# Nanobody variants against a GYD domain superfamily protein

The target is a GYD domain superfamily protein.

Target sequence: MYKNPLKIFSNIVWFVVLSKLTDEGAKTLKEKPERVKEVNKELESYGVRVVYQFVTFGEYDFVNIVEVDRPENLLRALIEINSRGSVRTTTLYAFPVDEAIKALKSQT

Starting nanobody, numbered sequentially along the chain: QLQLVESGGGLVQAGGSLRLSCTASGSTVEAGWFRQGPGKEREFVAFIFWFMGNTYYADSVKGRFTISRDNAKNTLYLQMNSLKSEDTAVYYCAAETVESPNYTVWGKGTRVTVSS

The two are predicted to dock like this:
């Protein structure tokens, strides 16, 4: 097995970010739906890469599966995004399933 | 187990074009192309996030190479245009799965030779 030789793919940490639009955010999305793609570019500038993204109906309005080289990259991005008053996020630390299985099989 | 098989390498004259293919035995989350020239270290060429479609290129190939994928065929492509002698290398397909996205699976490589 060989680690990804690119710096941006080394020591990857995964998160699931669940978002609820505020009233302000919902108005913005209706008026300017392309804003979602602009936010994705901003996230990349913080070192947060969106691997999967869905608009959802129900308790949450967006589900984002993201990867980062360092967790503090996500911290800075989420503080900025939430401070704008357009969304509220709930973030789950995520393990790729094979890493979770390996951890459960180890003796500690 | 993900398996990757490259094809499409060969001999081509400078200024020419070549298309590499990489067929995956299953779904991937992220995929890319790397290359290793004679006496050089393996270097990044191009990368794509499979679902979102975002692409990334090394500066040395930007504007000349295009990475793409065909989800129905589980196949990754590298279209190489305006080839130069310095593009001569073994080109490797690389990919990562949903289950183990932090581990890179590599193909065996396909040789590209650009003659002047």
């Amino acid at each position: 097995m060989y680690k990804n030789p690119l710096k941006i793919f080394s020591n990857i940490v995964w998160f699931v970010v669940l978002s609820k639009l505020t009233d302000e955010g919902a108005k913005t999305l209706k008026e300017k739906p392309e804003r979602v793609k602009e936010v994705n570019k901003e996230l990349e500038s913080y070192g947060v890469r969106v691997v999967y993204q869905f608009v959802t109906f129900g308790e949450y309005d967006f589900v984002n599966i993201v990867e980062v080289d360092r967790p503090e990259n996500l911290l800075r991005a989420l503080i900025e995004i939430n401070s704008r008053g357009s969304v509220r996020t709930t973030t789950l630390y995520a393990f790729p399933v094979d890493e979770a299985i390996k951890a459960l099989k180890s003796q500690t | 187990q993900l398996q990757l098989v490259e094809s499409g390498g060969g001999l081509v004259q400078a200024g020419g074009s070549l298309r590499l293919s990489c067929t995956a035995s299953g779904s991937t989350v992220e995929a890319g192309w790397f290359r290793q020239g004679p006496g050089k270290e393996r270097e990044f060429v191009a990368f794509i996030f499979w679902f979102m479609g975002n692409t990334y290129y090394a500066d040395s190939v930007k504007g000349r190479f295009t990475i793409s994928r065909d989800n129905a065929k589980n196949t990754l492509y590298l279209q190489m245009n305006s080839l130069k002698s310095e593009d001569t290398a073994v080109y490797y397909c690389a990919a990562e799965t949903v289950e183990s996205p932090n581990y890179t699976v590599w193909g065996k490589g396909t040789r590209v030779t650009v003659s002047s």

Each effect reflects how a structure prediction model rates the interface, so structures and outcomes alike are computed, not measured.

## Y56H and E99R

Binder Y56, at the end of CDR2, becomes a smaller histidine, and binder E99 in CDR3 reverses its charge. Neither original residue has a consistent contact with the target. Predicted binding is far weaker than for the starting design. The mutant cannot be placed reliably on the target, and the contacts do not explain the loss or assign it to either edit.

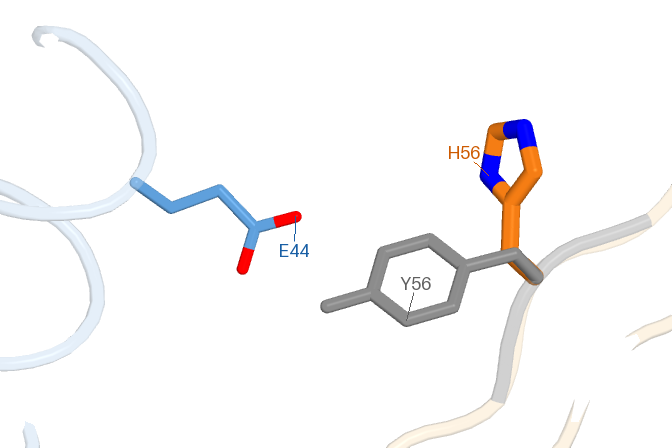
Y56H is overlaid on the earlier design's pose near target E44, with the old side chain in gray, the new one in orange and target residues in blue. Each close-up shows one of several predicted models, with close polar atoms joined by dashes; the discussion ignores those that don't recur across predictions.

## E96S, P101L and Y103K

All three edits lie in CDR3. Binder E96 hydrogen-bonds to target N4, while P101 and Y103 have no regular partners. The mutant scores above the starting design, and its edits are carried forward.

The nanobody shifts, and L101 rests against target W14 and P96, with a backbone hydrogen bond to target K7. S96 and K103 only graze target L6 and N4, respectively. Binder E30 gains a salt bridge to target K7, binder F49 meets target V51 and E67, and binder F47 leaves target F9. Covering the tryptophan and proline with a leucine plausibly helps, although no edit is tested alone.

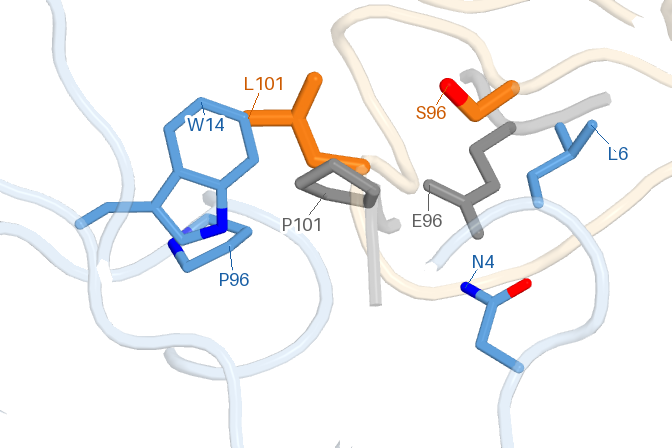
P101L and E96S are shown with target N4, L6, W14 and P96.

## F51N

Binder F51 in CDR2 lies against Y52 and F54 on a target strand. With a small, polar asparagine there, predicted binding is essentially unchanged, and the edit is not kept. N51 retains only the Y52 contact, while binder F44 and F47 replace F34 and W106 against target P5. The aromatic ring seems dispensable in this setting.

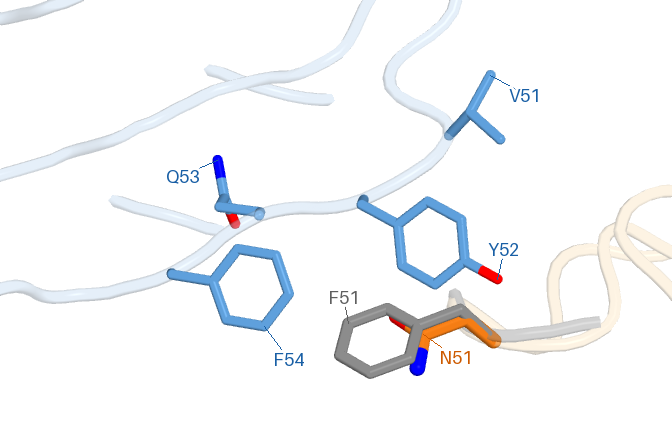
F51N is shown beside target V51, Y52, Q53 and F54.

## G32M, A95I and L101I

Binder G32, just after CDR1, and A95, at the base of CDR3, both brush target L6, while binder L101 covers target W14 and P96. This mutant is expected to be a weaker binder than the best design so far.

M32 reaches target P5, and I95 has no lasting contact. I101 keeps the packing but loses the backbone bond to target K7. The pose moves, costing binder E30 its salt bridge and binder N102 and T104 their hydrogen bonds to target W14 and N4. Added bulk at two small positions may displace the nanobody, though the branched I101 could also contribute.

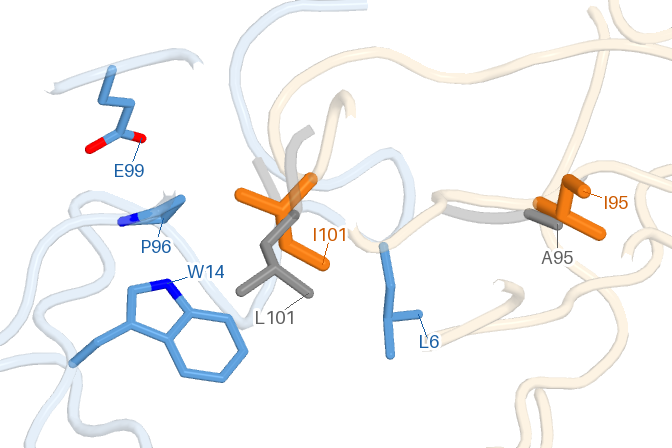
L101I and A95I appear with target L6, W14, P96 and E99.

## F49Y, F51V and M52R

These CDR2 positions face the target's strands. Binder F49 contacts target R49, V51 and E67, binder F51 meets target Y52 and F54, and binder M52 lies along target V50 through Q53. Predicted binding is greatly reduced, and no dependable pose emerges. A charged arginine may be a poor substitute for methionine along this strand, but the other two edits could matter as much.

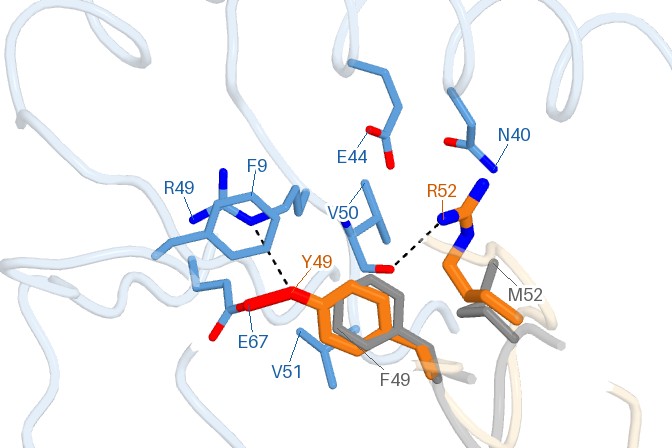
M52R and F49Y are shown with target F9, N40, E44, R49, V50, V51 and E67.

## N54T

Binder N54 in CDR2 makes only glancing contact with E44 on a target helix. Threonine improves predicted binding, and this mutant becomes the best design so far. T54 has no persistent target contact, although binder F47 gains one with target I8. The local contacts do not explain the gain, which might come from the branched threonine shaping the loop.

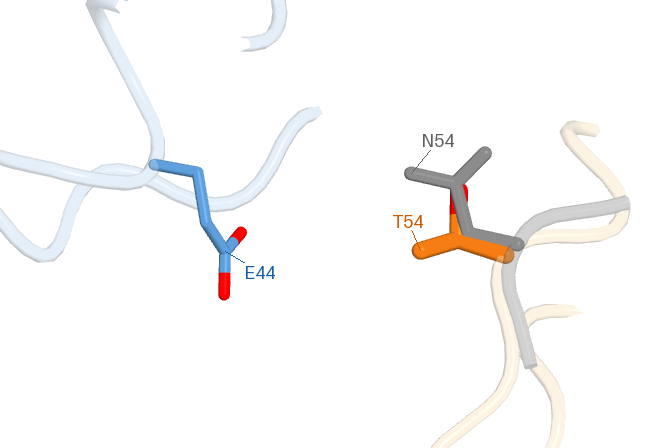
N54T is shown near target E44.

## F51P, E99V and N102S

Binder F51 touches target Y52 and F54. In CDR3, binder E99 shares a backbone-to-backbone hydrogen bond with target D98, and binder N102 hydrogen-bonds to target W14 and E99. The mutant scores far below the best design so far, and its placement is uncertain. Proline may distort CDR2, and serine may be too short to bridge the asparagine's partners, but the effects cannot be separated.

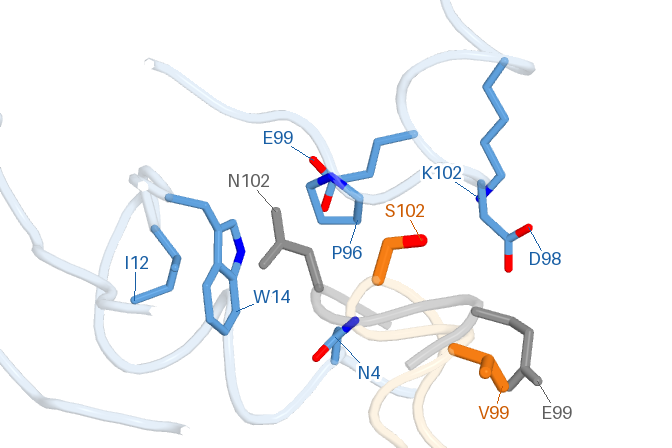
Binder N102S and E99V appear with target N4, I12, W14, P96, D98, E99 and K102.

## F49I and T104H

Binder F49 in CDR2 sits against target R49, V51 and E67, and binder T104 in CDR3 touches target F9. Predicted binding is stronger with this pair, and both edits are kept.

I49 contacts only target V51, and H104 settles against target L6. Binder Y56 gains target R49, binder F47 trades target I8 for P5, and binder E99 loses its backbone bond to target D98. A compact aliphatic residue may suit the valine better than a ring that also presses on charged neighbors, though histidine could equally supply the gain.

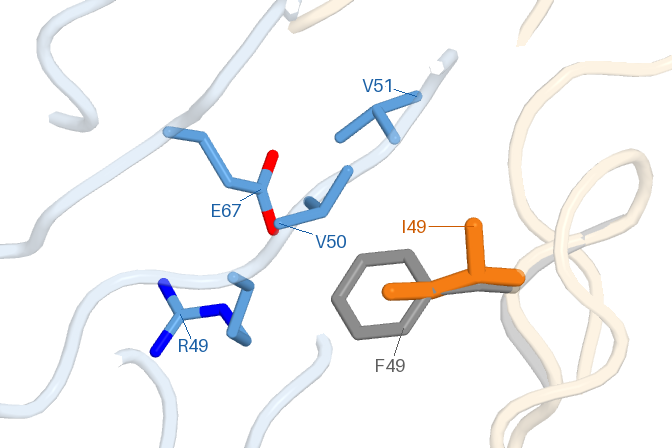
F49I is shown with target R49, V50, V51 and E67.

## V29L

Binder V29 in CDR1 lightly touches target V51 and Y52, and leucine lengthens it by one carbon. The mutant is expected to be a much weaker binder. L29 packs more fully against both residues, but binder F47 loses target L6 and binder S100 loses its hydrogen bond to target D98. The extra volume probably disturbs the fit elsewhere, so closer local packing need not mean a better interface.

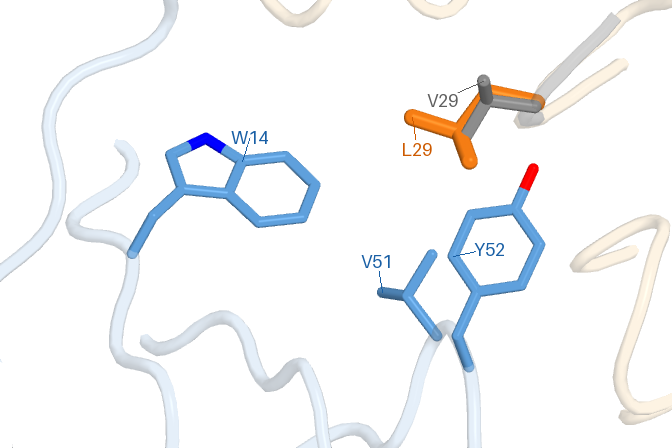
V29L is shown with target W14, V51 and Y52.

## F47Y

Binder F47, at the start of CDR2, rests on P5 and L6 in the target's N-terminal loop. Adding a hydroxyl leaves predicted binding about the same, so phenylalanine stays. Y47 contacts target I8 and F9 instead, and binder H104 loses target L6. One set of nonpolar contacts appears to substitute for another.

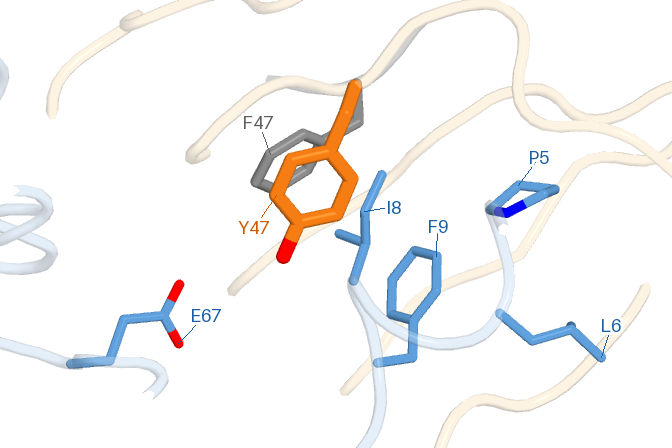
F47Y appears with target P5, L6, I8, F9 and E67.

## V98R

Binder V98 in CDR3 skims target Y52 and V97. The arginine mutant scores below the best design so far. R98 finds no stable partner, suggesting that a long, charged side chain suits this largely nonpolar spot less well than valine.

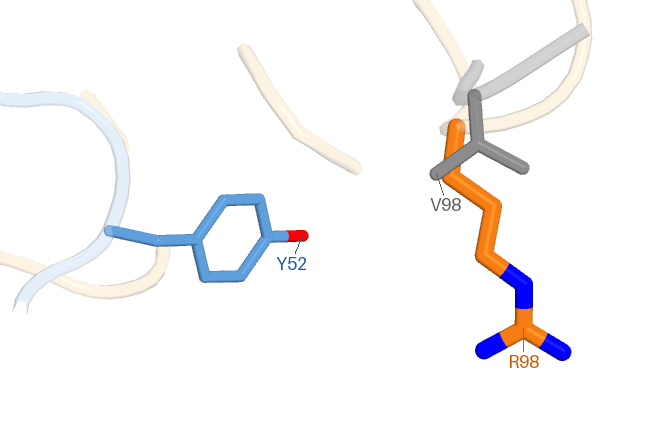
V98R is shown beside target Y52.

## F51L and N102V

Binder F51 contacts target Y52 and F54, while binder N102 hydrogen-bonds to target W14, E99 and the backbone of I12. Predicted binding is far weaker after these edits.

L51 keeps only target Y52, and V102 lies against target P96 and E99 without the hydrogen bonds. The pose changes, separating binder M52 from target Y52 and breaking the bond from binder S100 to target D98. Since F51N loses the F54 contact without penalty, removal of the asparagine's amide at 102 is the likelier cause, although it is not isolated.

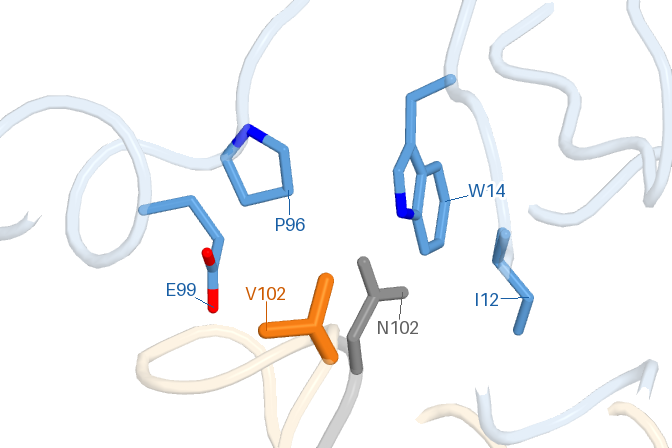
N102V is shown with target I12, W14, P96 and E99.

## F47W and Y56E

Binder F47 sits on target P5 and L6. Binder Y56 hydrogen-bonds to target E44 and lies against both E44 and R49. The two edits reduce predicted binding. Both new side chains contact target Y2 in a shifted pose, and binder F34 and H104 lose target L6. Glutamate may be repelled by target E44, and tryptophan may be too large for the original fit.

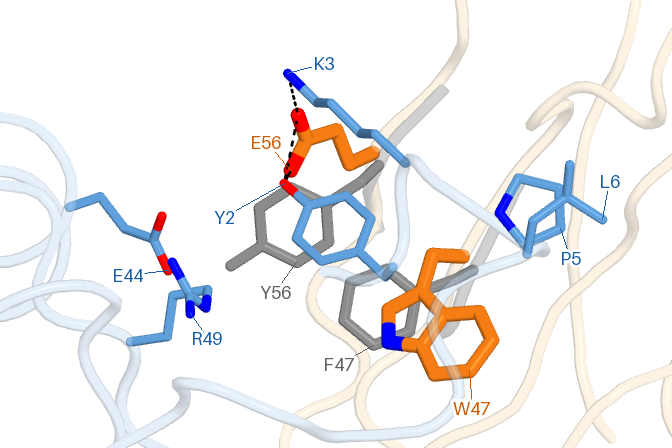
Y56E and F47W appear with target Y2, K3, P5, L6, E44 and R49.

## V29W, F51L and Y56L

Binder V29 grazes target V51 and Y52, binder F51 meets target Y52 and F54, and binder Y56 engages target E44 and R49. This mutant is expected to be a far weaker binder, and it has no well-defined pose. Crowding by tryptophan would agree with the V29L result, while leucine at 56 also removes a hydrogen-bonding group.

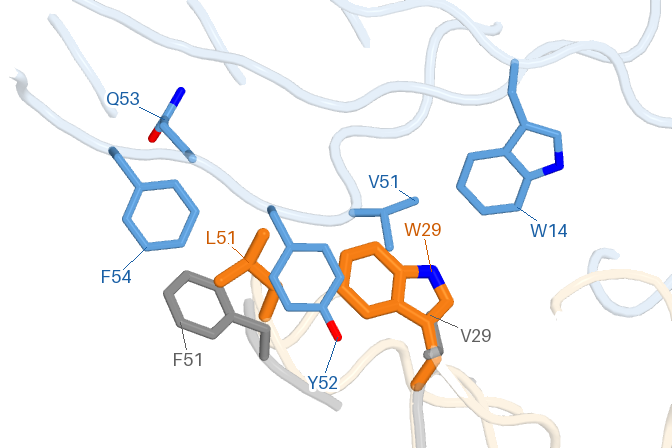
F51L and V29W are overlaid on the earlier design's pose with target W14, V51, Y52, Q53 and F54.

## M52S and N102S

Binder M52 runs along target V50 through Q53, and binder N102 links target I12, W14 and E99. With serine at both positions, predicted binding is sharply reduced.

S52 only brushes target E44 and V50, and S102 keeps just the bond to target E99. Binder I49 loses target V51, and binder F51 moves from target F54 toward V51 and Q53. Serine seems too short for either role, though each edit's share is unknown.

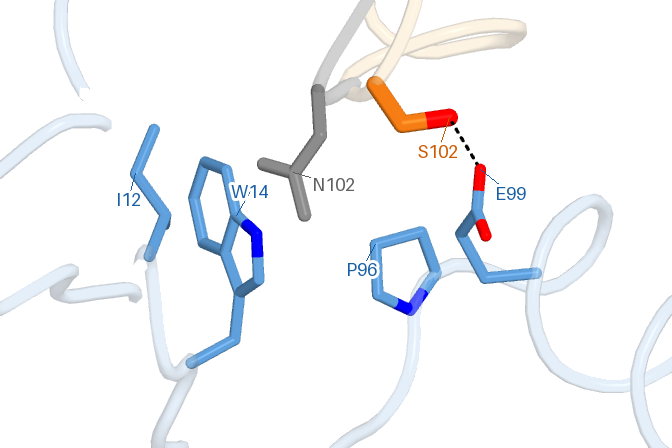
N102S is shown with target I12, W14, P96 and E99.

## H104M

Binder H104 in CDR3 leans on target L6. The methionine mutant scores about level with the best design so far and is not adopted. M104 makes no consistent contact, so the histidine's packing seems to add little. This hints that F49I matters more in the earlier pair.

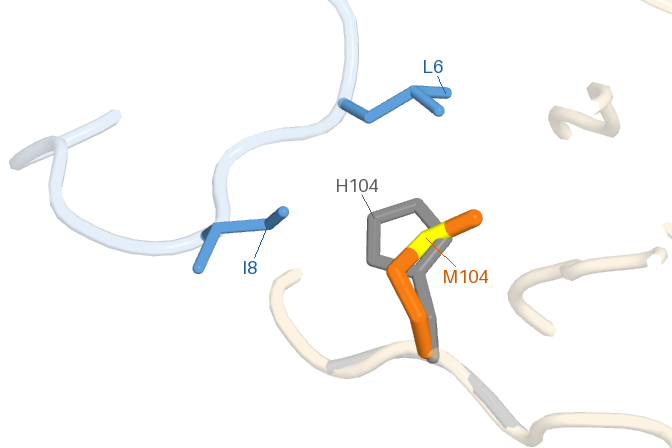
H104M is shown with target L6 and I8.

## G32M, F51V and M52S

Binder G32 is just within reach of target L6, and binder F51 and M52 together cover target V50 through F54. Predicted binding is much weaker, and the mutant cannot be positioned with confidence. Each edit also occurs in another unfavorable combination but never alone, so both added bulk at 32 and lost strand packing remain possible causes.

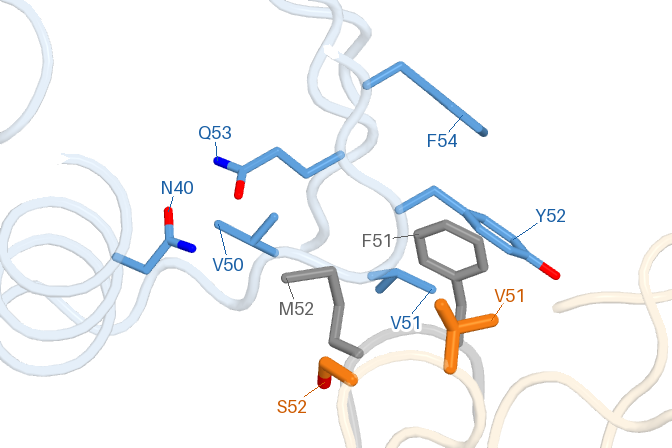
M52S and F51V appear with target N40, V50, V51, Y52, Q53 and F54.

## Y56R

Binder Y56 spans the oppositely charged target residues E44 and R49. With arginine there, the mutant scores below the best design so far. R56 forms a salt bridge with target E44 but brings its positive charge close to target R49, and binder F47 and H104 lose target L6. Repulsion and lost packing probably outweigh the salt bridge, whereas neutral tyrosine can accommodate both charges.

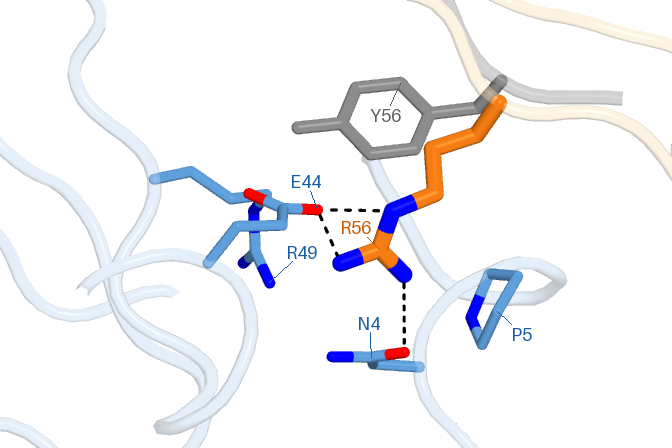
Y56R is shown with target N4, P5, E44 and R49.

## F47I, F51L and Y56D

Binder F47 contacts target P5 and L6, binder F51 touches target Y52 and F54, and binder Y56 lies on target E44 and R49. Together, the edits make predicted binding far weaker.

I47 meets target Y2 instead, and D56 moves to target M1 and Y2. L51 retains target Y52, which binder M52 loses. As with Y56E, an acidic residue may be unwelcome near target E44, but the simultaneous loss of three aromatic rings obscures the cause.

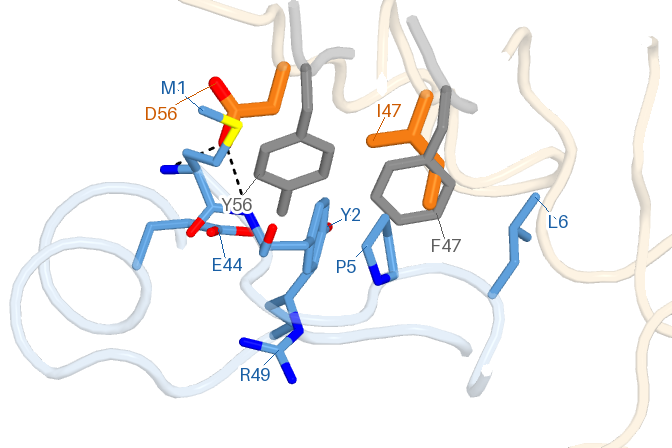
Y56D and F47I appear with target M1, Y2, P5, L6, E44 and R49.

## Combined edits: F49I, N54T, E96S, P101L, Y103K and T104H

The best design overall is the mutant that adds F49I and T104H to N54T, E96S, P101L and Y103K. Its predicted binding is far stronger than the starting design's, and its interface is modelled with confidence.

Final sequence: QLQLVESGGGLVQAGGSLRLSCTASGSTVEAGWFRQGPGKEREFVAFIIWFMGTTYYADSVKGRFTISRDNAKNTLYLQMNSLKSEDTAVYYCAASTVESLNKHVWGKGTRVTVSS

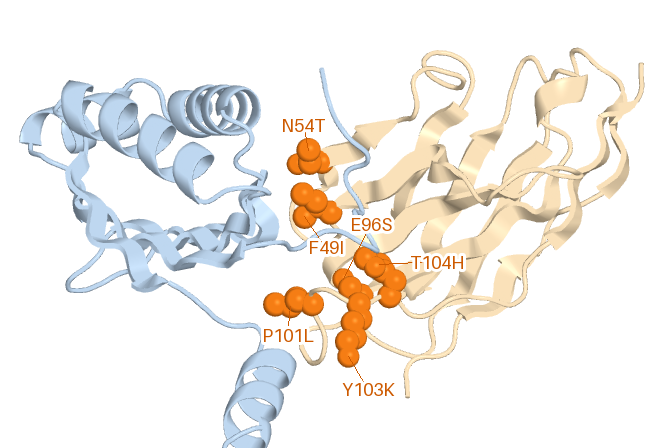
The whole final complex shows the target in pale blue and the binder in pale orange, with side chains that differ from the start as orange spheres.

## What the target wants from a binder

Along target V50 through F54, the predictions favor nonpolar packing from CDR2, with a compact isoleucine at binder position 49 and a long methionine at 52. Binder position 51 accepts phenylalanine or asparagine, and its other substitutions occur only in unfavorable combinations. Threonine is preferred at binder position 54 despite lacking a regular contact.

Around target W14, the favored CDR3 combines a hydrophobic L101 with hydrogen bonds from N102 to target I12, W14 and E99, and from S100 to target D98. The binder's aromatic F34, F44, F47 and W106 cover the target's N-terminal loop, where tyrosine at binder position 47 and methionine at 104 are tolerated. Against target E44 and R49, neutral Y56 is preferred to arginine.

The predictions argue against enlarging binder V29, placing charge at 56 or putting arginine at 98. Less certainly, because the edits come in groups, they also disfavor replacing binder M52 or N102 and adding bulk at 32 and 95.